Mutating a minibinder against a bacterial mRNA interferase

Target, mRNA interferase: MNVGDIYWVNLAPTLGDEIKKTRPVVILNGGHSKHLKLAIVVPVTTWNPNWEGNPFFVCLEPSVSNALQKKSAIDCYQLRSLSHQRFLEKLGQINSAELDAVKKAVALILDIDPEHCT

Starting binder: GPEYDYDDDEDMTEEERLRYRAEEFLEERENILKAYGEGLLTDREFRIHLKIADVGLEFVFEILENQ

Predicted complex (target, then binder):
């Protein structure tokens, strides 16, 4: 799995119970080492018009490359670690401009922790 | 839709959705601590993954507090 890839993942935490929660995520770090169990990802959700102009929600229009069926957003506030066991299959990939926007947003998110930046 | 399921957060209030995110970050934080204690993460891997979980929690709690 490569940076900028979109994968389907299983986010149903538990008791799995009634319904699996399958969601697309963008890979920021696939975690390729032999010690690896964890990737760094940003989930994709349905676009909300209230996010227009907000750099922490990167807009994704459906395309052949990303294989999305509807206007979506990369929700950078949901940056998370994710076990490889939860990965299902590759859906597609985002383009370089979209990836650059996500990287910039994530860099800002990680820098705004006042306990570590001060 | 039937092929791809984006809907797990859409029927919740914003507060309920944020509390669910906090539970996810707390669970992941615990998994990171356990993996590190078992020697499955390097010190650098531990620091970055723990920071990601902690920043996620800070954002969720700030939003919940700011109305």
């Amino acid at each position: 799995m490569n940076v900028g890839d979109i994968y389907w993942v299983n986010l149903a935490p538990t008791l799995g119970d009634e319904i699996k929660k399958t969601r697309p995520v963008v890979i920021l770090n696939g975690g390729h080492s032999k010690h690896l169990k964890l990737a760094i990802v940003v989930p994709v959700t349905t676009w909300n018009p209230n996010w227009e102009g907000n750099p922490f929600f990167v807009c994704l229009e459906p395309s052949v490359s990303n294989a999305l069926q509807k206007k979506s957003a990369i929700d950078c506030y949901q940056l998370r670690s994710l076990s490889h066991q939860r990965f299902l299959e590759k859906l597609g990939q985002i383009n370089s401009a979209e990836l650059d926007a996500v990287k910039k947003a994530v860099a800002l998110i990680l820098d705004i922790d006042p306990e570590h930046c001060t | 839709g039937p092929e791809y399921d984006y809907d797990d957060d859409e029927d919740m209030t914003e507060e309920e959705r944020l509390r669910y995110r906090a539970e996810e970050f707390l669970e992941e934080r615990e998994n990171i601590l356990k993996a590190y204690g078992e020697g499955l993460l390097t010190d650098r891997e531990f620091r970055i993954h723990l920071k990601i979980a902690d920043v996620g929690l800070e954002f969720v709690f700030e939003i919940l507090e700011n109305q």

All structures and effects on binding described here are computed predictions, not measurements.

1. Problem: What does p.Val55Ile, in the binder's second helix, do to the starting design? Solution: Predicted binding is reduced. Valine rests against target Ile109, whereas isoleucine, one carbon larger, meets target Leu110 instead. Binder Glu28 gains a salt bridge to target Arg80, but binder Arg21 also approaches that positive charge, and binder Tyr4 leaves target Trp8. The repulsion and lost packing may outweigh the gain. The starting design remains the running best.

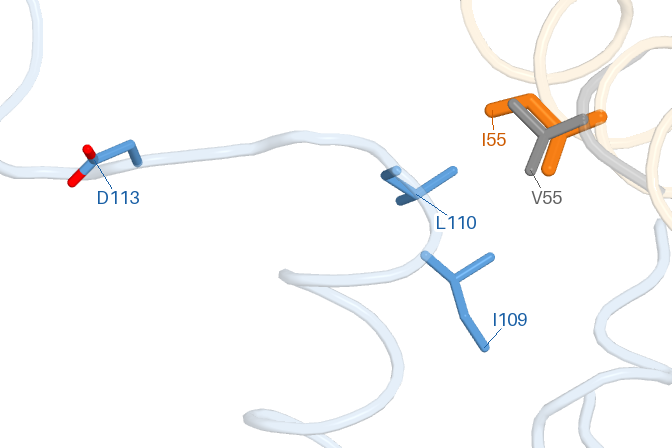
The p.Val55Ile site, with the old side chain in gray, the new one in orange, and target Ile109, Leu110 and Asp113 in blue. Here and below, any dashes link polar atoms that lie close in one sampled model; some don't hold up in repeat predictions, and the text doesn't count them.

2. Problem: How does the starting design respond to p.Glu10Lys, p.Arg21Lys and p.Glu45Lys? Solution: The modelled interface deteriorates, and the mutations are dropped. In the binder's first helix, Lys21 hydrogen-bonds to target Gln78, which arginine packed against, and lies near target Arg80. Neither Lys10 nor Lys45 of the binder holds a steady contact. Added positive charge plausibly suits this arginine-bearing surface poorly, though no single mutation can be blamed.

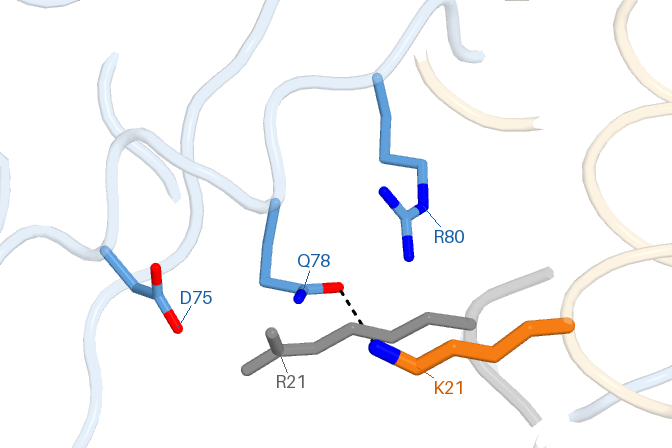
The p.Arg21Lys site with target Asp75, Gln78 and Arg80.

3. Problem: What happens when p.Val55Ile is combined with the loop mutations p.Asp5Pro and p.Leu40Glu? Solution: Predicted binding is essentially unchanged. Binder Ile55 again trades target Ile109 for Leu110. Binder position 5 stays peripheral, while Glu40 lies against target Lys37, where leucine only grazed target His35. The loop mutations may offset the cost seen in trial 1. The starting design stays.

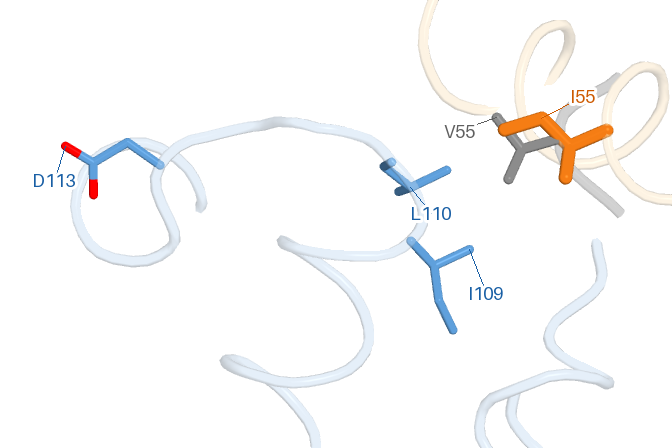
The p.Val55Ile mutation beside target Ile109, Leu110 and Asp113.

4. Problem: What follows from p.Tyr4Met, p.Ile32Phe and p.Phe59Glu? Solution: This variant is expected to be a weaker binder and is set aside. Binder Met4 keeps tyrosine's contacts with target Trp8 and Gln69, and binder Phe32 settles against target Leu38 and Ser81, which isoleucine hardly reached. Binder Glu59 retains target Tyr77 but loses Ile109 and Ile112. Putting a charge on that hydrophobic patch is a likely cost, although it is not tested alone.

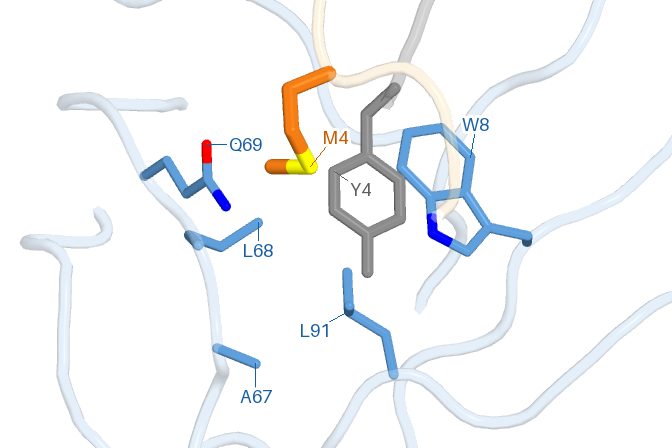
The p.Tyr4Met site with target Trp8, Leu68 and Gln69.

5. Problem: How do p.Tyr20Glu, p.Phe25Tyr and p.Val55Ile act together? Solution: Predicted binding is improved, and this becomes the running best. In the binder's first helix, Glu20 forms a salt bridge with target Lys21, which tyrosine only brushed. Binder Phe25 lay against target Gln78; Tyr25, with its added hydroxyl, hydrogen-bonds to the backbone of target Leu79 and rests on target Arg80. Binder Ile55 meets target Leu110 and Asp113, and binder Glu28 trades target Ser81 for a salt bridge to Arg80. Since p.Val55Ile alone is unfavorable, the gain probably comes from one or both of its companions.

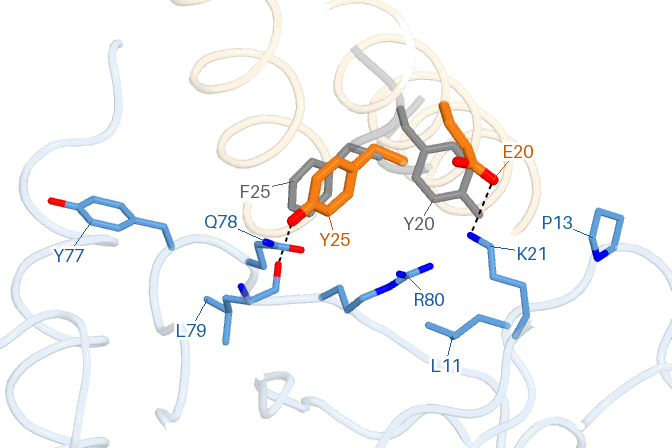
The p.Phe25Tyr and p.Tyr20Glu sites with target Lys21, Gln78, Leu79 and Arg80.

6. Problem: What does p.Leu40Glu alone do to the new running best? Solution: The modelled interface holds about level, and the mutation is not kept. This binder loop residue still lies against target His35 but loses its backbone hydrogen bond to target Ser33. A new salt bridge from binder Glu27 to target Arg86 may compensate.

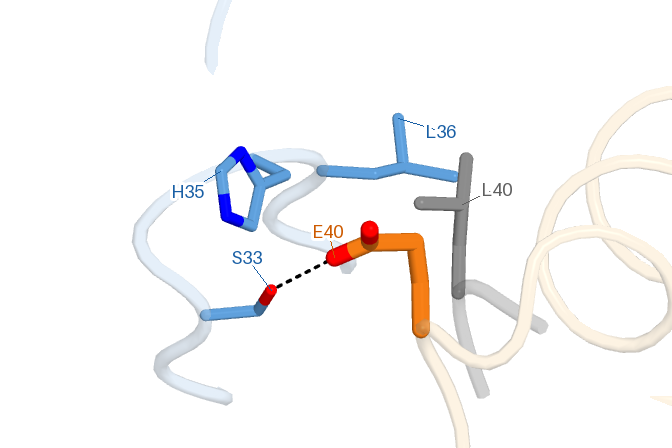
The p.Leu40Glu site with target Ser33, His35 and Leu36.

7. Problem: What is the effect of p.Glu24Met, p.Tyr25Phe and p.Leu40Gln? Solution: Predicted binding is reduced, so the running best stands. Binder Met24 touches target Leu11, Pro13 and Arg80 but cannot make glutamate's salt bridges to target Lys21 and Arg80. Binder Phe25 loses the hydrogen bond to the target Leu79 backbone, and binder Gln40 loses the one to target Ser33. New packing apparently fails to repay these polar losses.

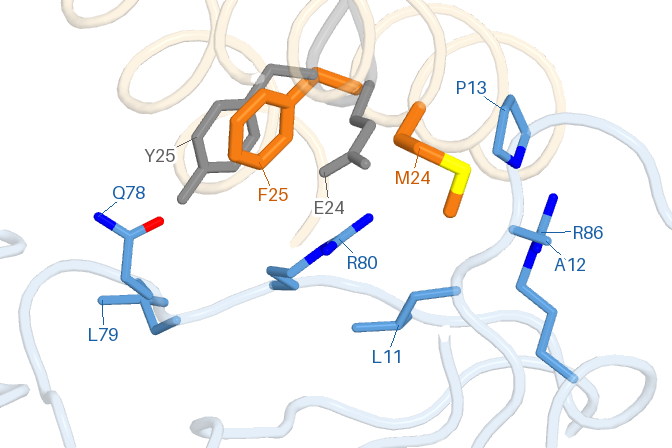
The p.Glu24Met and p.Tyr25Phe sites with target Leu11, Pro13, Leu79 and Arg80.

8. Problem: How does the design fare with p.Tyr6Trp, p.Tyr25Arg and p.His49Ser? Solution: The modelled interface deteriorates sharply, and the mutations are discarded. Beforehand, binder Tyr6 sits against target Pro24, Thr45 and Lys70, binder Tyr25 bonds to the target backbone, and binder His49 nestles among target Leu38, Ile40 and Ser81. The variant cannot be placed reliably on the target, so its contacts are unknown. Changing several fitted rings at once may remove too much support.

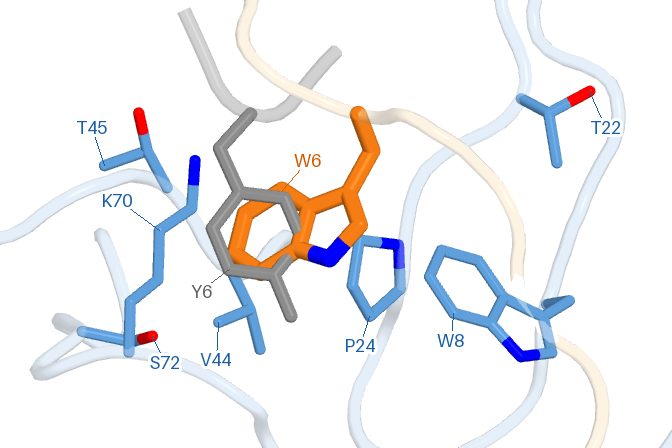
The p.Tyr6Trp site with target Trp8, Pro24, Thr45 and Lys70.

9. Problem: What does p.Ala35Leu do in the binder's first helix? Solution: The variant is expected to be a stronger binder and becomes the running best. Alanine scarcely reaches target Leu36, whereas the longer leucine packs against target Leu38, and binder Leu41 joins it there. This lone mutation earns the credit, probably by covering a hydrophobic side chain that alanine is too short to shield.

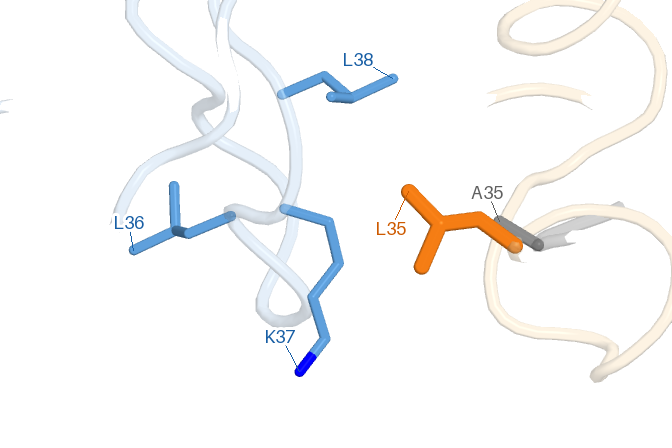
The p.Ala35Leu site with target Leu36, Lys37 and Leu38.

10. Problem: What comes of p.Glu3Ala, p.Tyr25Phe and p.Glu27Asp? Solution: Predicted binding is reduced, and none is carried forward. Binder positions 3 and 27 have little or no target contact before or after. Binder Phe25 lies against target Gln78 and Arg80 but lacks tyrosine's hydrogen bonds to the backbone of target Gln78 and Leu79. Binder Glu28 also loses its salt bridge to target Arg80. The missing hydroxyl is the likeliest cause, consistent with trials 5 and 7, though it is never isolated.

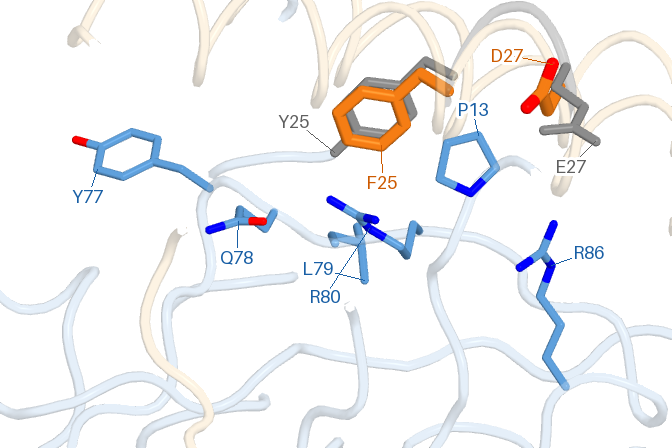
The p.Tyr25Phe and p.Glu27Asp sites with target Pro13, Gln78, Leu79 and Arg80.

11. Problem: How do p.Tyr4Trp, p.Glu45Gln and p.Phe59Met affect the running best? Solution: Predicted binding is about the same, so they are not adopted. Binder Trp4 keeps target Trp8 and adds Pro24, Leu68 and Leu91. Binder Met59 holds target Tyr77 but loses Ile109, and binder position 45 remains marginal. Gains and losses may cancel, or each may be small.

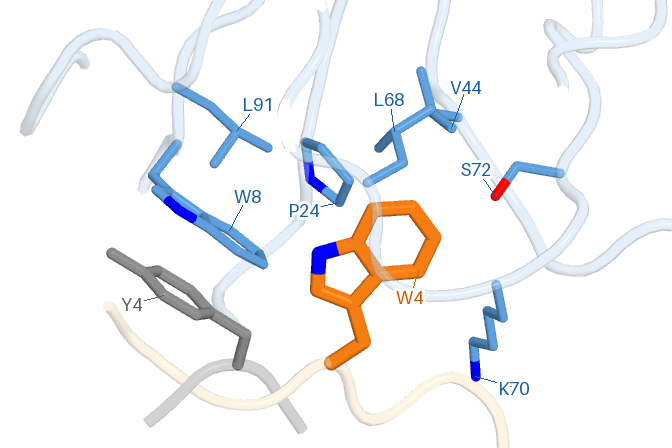
The p.Tyr4Trp site with target Trp8, Pro24, Leu68 and Leu91, the old binder overlaid on the new pose.

12. Problem: What happens with p.Glu24Gln, p.Glu45Gln and p.Ile48Leu? Solution: The modelled interface shows no clear change in quality, and the running best stays. Binder Gln24 replaces a salt bridge to target Arg80 with hydrogen bonds to that residue and the target Leu11 backbone. Binder Leu48 meets target Ile40 more fully than isoleucine does, while binder Gln45 only skims the target. The extra contacts bring no evident benefit.

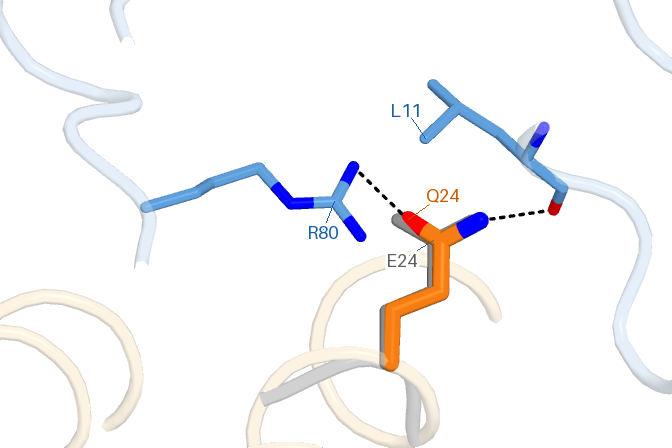
The p.Glu24Gln site with target Leu11 and Arg80.

13. Problem: What does p.Glu24Gln do by itself? Solution: Predicted binding is effectively unchanged, and glutamate is retained. Binder Gln24 still lies along target Arg80, with a hydrogen bond in place of the salt bridge. This suggests that a polar partner for the arginine is enough here, even without a negative charge.

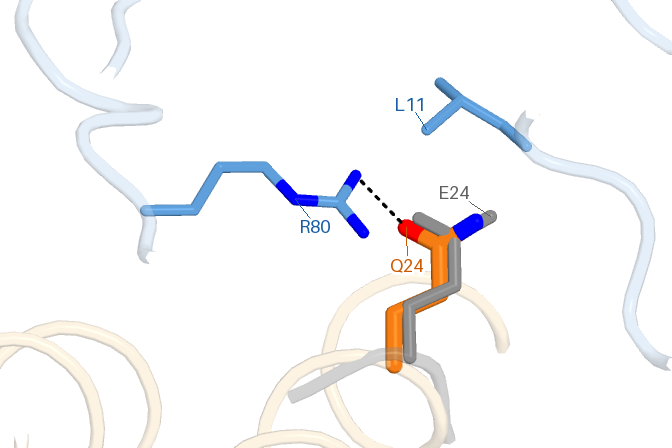
The lone p.Glu24Gln mutation beside target Leu11 and Arg80.

14. Problem: What results from p.Asp5Pro, p.Asp7Gly and p.Ile63Ala? Solution: The variant is expected to bind about as well as the running best, which it does not replace. In the binder's opening loop, Gly7 gives up aspartate's hydrogen bonds to target Arg23 and Thr46 and its salt bridge to target Lys70. However, the backbone of binder Pro5 now bonds to target Arg23, and that of binder Tyr6 to target Thr46 and Lys70. The loop seems able to reach the same partners another way. Binder position 63 has no lasting contact in either form.

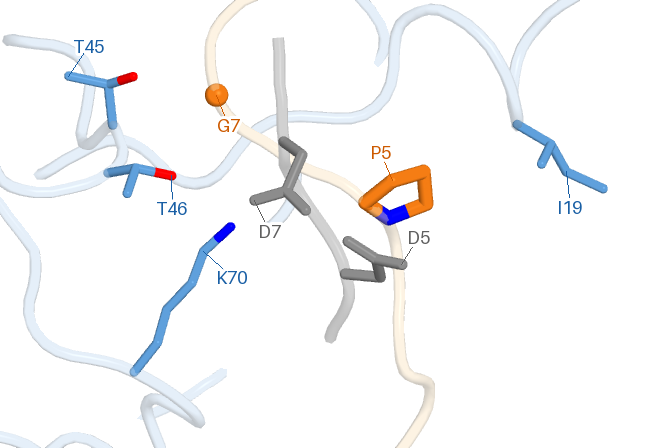
The p.Asp7Gly and p.Asp5Pro sites with target Thr45, Thr46 and Lys70.

15. Problem: How does p.Tyr4Trp behave alone? Solution: Predicted binding stays about level, and tyrosine is kept. The larger ring maintains contact with target Trp8 and adds target Thr22, while binder Arg21 loses its hydrogen bond to target Gln78. Tryptophan's added partners differ from those in trial 11, suggesting that it has no single snug pocket.

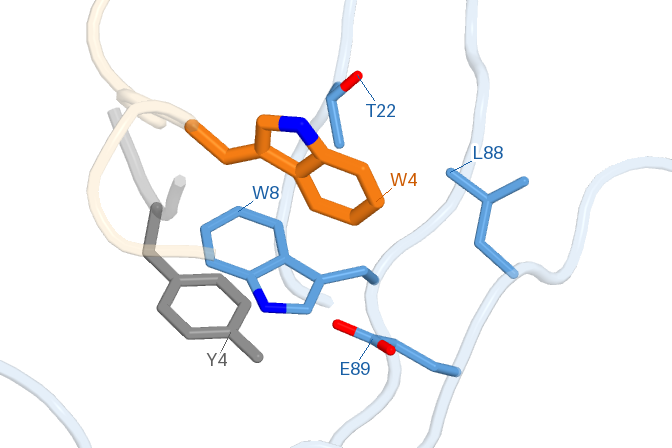
The p.Tyr4Trp site with target Trp8, Thr22 and Glu89, the old binder overlaid on the new pose.

16. Problem: What does p.His49Glu do in the binder's second helix? Solution: Predicted binding is greatly reduced, so histidine stays. Glutamate preserves the hydrogen bond to target Ser81 but loses the ring's packing against target Leu38, Ile40 and Ser81. Binder Leu41 and Phe59 also leave target Leu38 and Ile109, respectively. The hydrogen bond appears insufficient by itself, and a carboxylate is probably costly to bury beside hydrophobic residues.

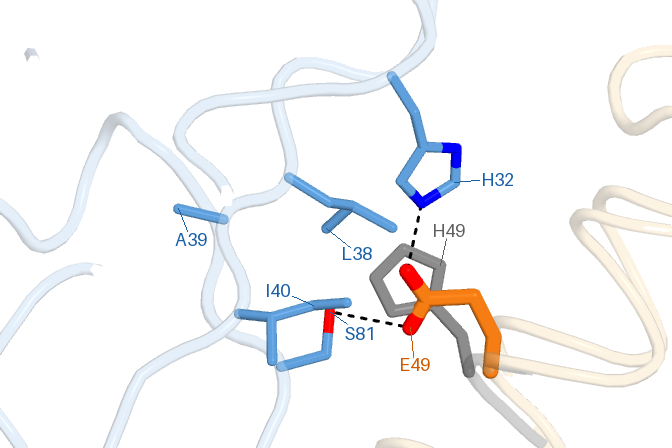
The p.His49Glu site with target Leu38, Ile40 and Ser81.

17. Problem: What is the effect of p.Glu45Gln on its own? Solution: Predicted binding is practically unchanged, and the mutation is not kept. In the binder's second helix, glutamate grazes target Ser33 and glutamine grazes target Leu36. With so little contact, removing the charge seems to matter little, in line with trials 11 and 12.

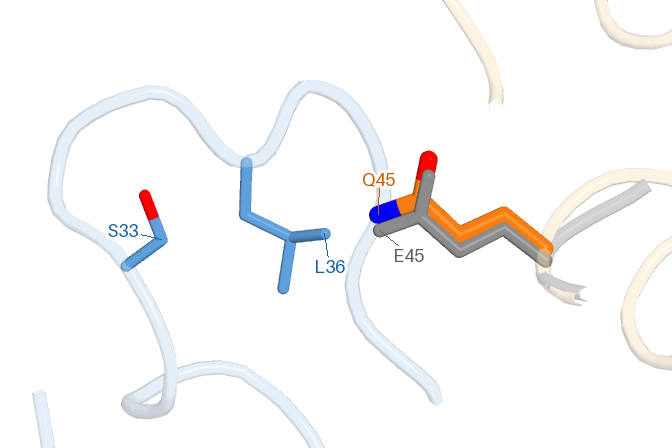
The p.Glu45Gln site with target Ser33 and Leu36.

18. Problem: How does the running best respond to p.Glu28Trp in its first helix? Solution: The variant is expected to be a much weaker binder and is discarded. Glutamate lies against target Arg80 and forms a salt bridge with it; tryptophan instead contacts target Leu38, Leu82 and Ser83. Binder Glu24 loses its packing against target Arg80, and binder Leu41 leaves target Leu38. The bulky ring probably disturbs its neighbors as well as removing a charge pair.

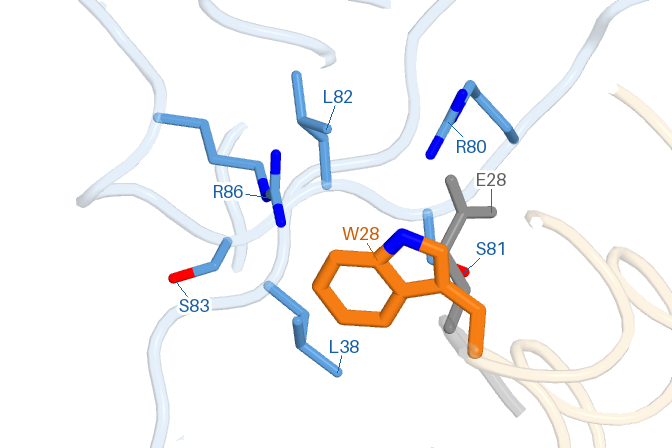
The p.Glu28Trp site with target Leu38, Arg80, Leu82 and Ser83.

19. Problem: What follows from p.Asp5Met, p.Glu28Leu and p.His49Asn? Solution: The modelled interface deteriorates severely, and the running best stands. No dependable bound arrangement emerges, so new contacts cannot be described. Binder Asp5 was only lightly engaged, but leucine cannot reproduce binder Glu28's salt bridge to target Arg80, and asparagine lacks the ring that binder His49 sets against target Leu38 and Ile40. Trials 16 and 18 make these two positions the likelier causes.

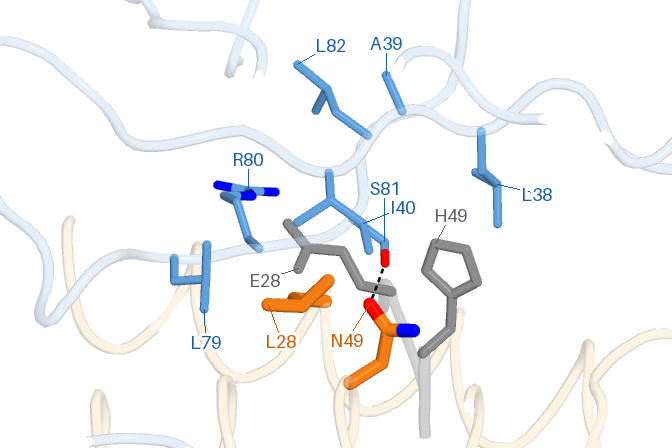
The p.His49Asn and p.Glu28Leu sites with target Leu38, Ile40, Arg80 and Ser81.

The overall best is the design from trial 9, carrying p.Tyr20Glu, p.Phe25Tyr, p.Ala35Leu and p.Val55Ile. Its predicted binding is greatly improved over the start, and its interface is modelled with confidence.

Final binder: GPEYDYDDDEDMTEEERLRERAEEYLEERENILKLYGEGLLTDREFRIHLKIADIGLEFVFEILENQ

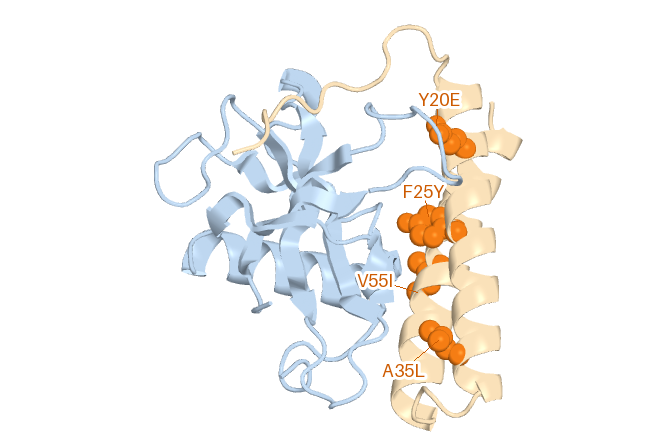
The whole final complex, with the target in pale blue, the binder in pale orange, and side chains that differ from the start as orange spheres.

The predictions favor a binder that meets target Gln78 to Arg80 with polar groups and covers target Leu38 and Ile40 with close packing. The clearest requirements are at binder position 49, where histidine combines ring packing with a hydrogen bond to target Ser81, and position 28, where glutamate pairs with target Arg80. Leucine at binder position 35 extends the hydrophobic cover. Tyrosine at 25, bonding to the target backbone, and glutamate at 20, pairing with target Lys21, also appear favored, though that evidence comes from combined mutations. Binder position 24 accepts glutamate or glutamine.

Around this center, the best model sets binder Ile52 against target Ile40 and Leu79, binder Lys51 and Ile55 against target Leu110, and binder Phe59 against target Tyr77 and Ile109, although Ile55 shows no benefit alone. In the opening loop, binder Tyr6 lies among target Trp8, Pro24 and Leu68, and binder Asp8 pairs with target Arg23. A larger ring at binder position 4 or a neutral amide at 45 offers no predicted gain.

The predictions argue against replacing binder His49 with an acidic or small polar residue, or binder Glu28 with a hydrophobic one. More tentatively, they disfavor removing the hydroxyl of binder Tyr25, placing a charge at binder position 59, and swapping the binder's acids for lysines. New packing is a poor trade here when it costs the polar contacts around target Arg80.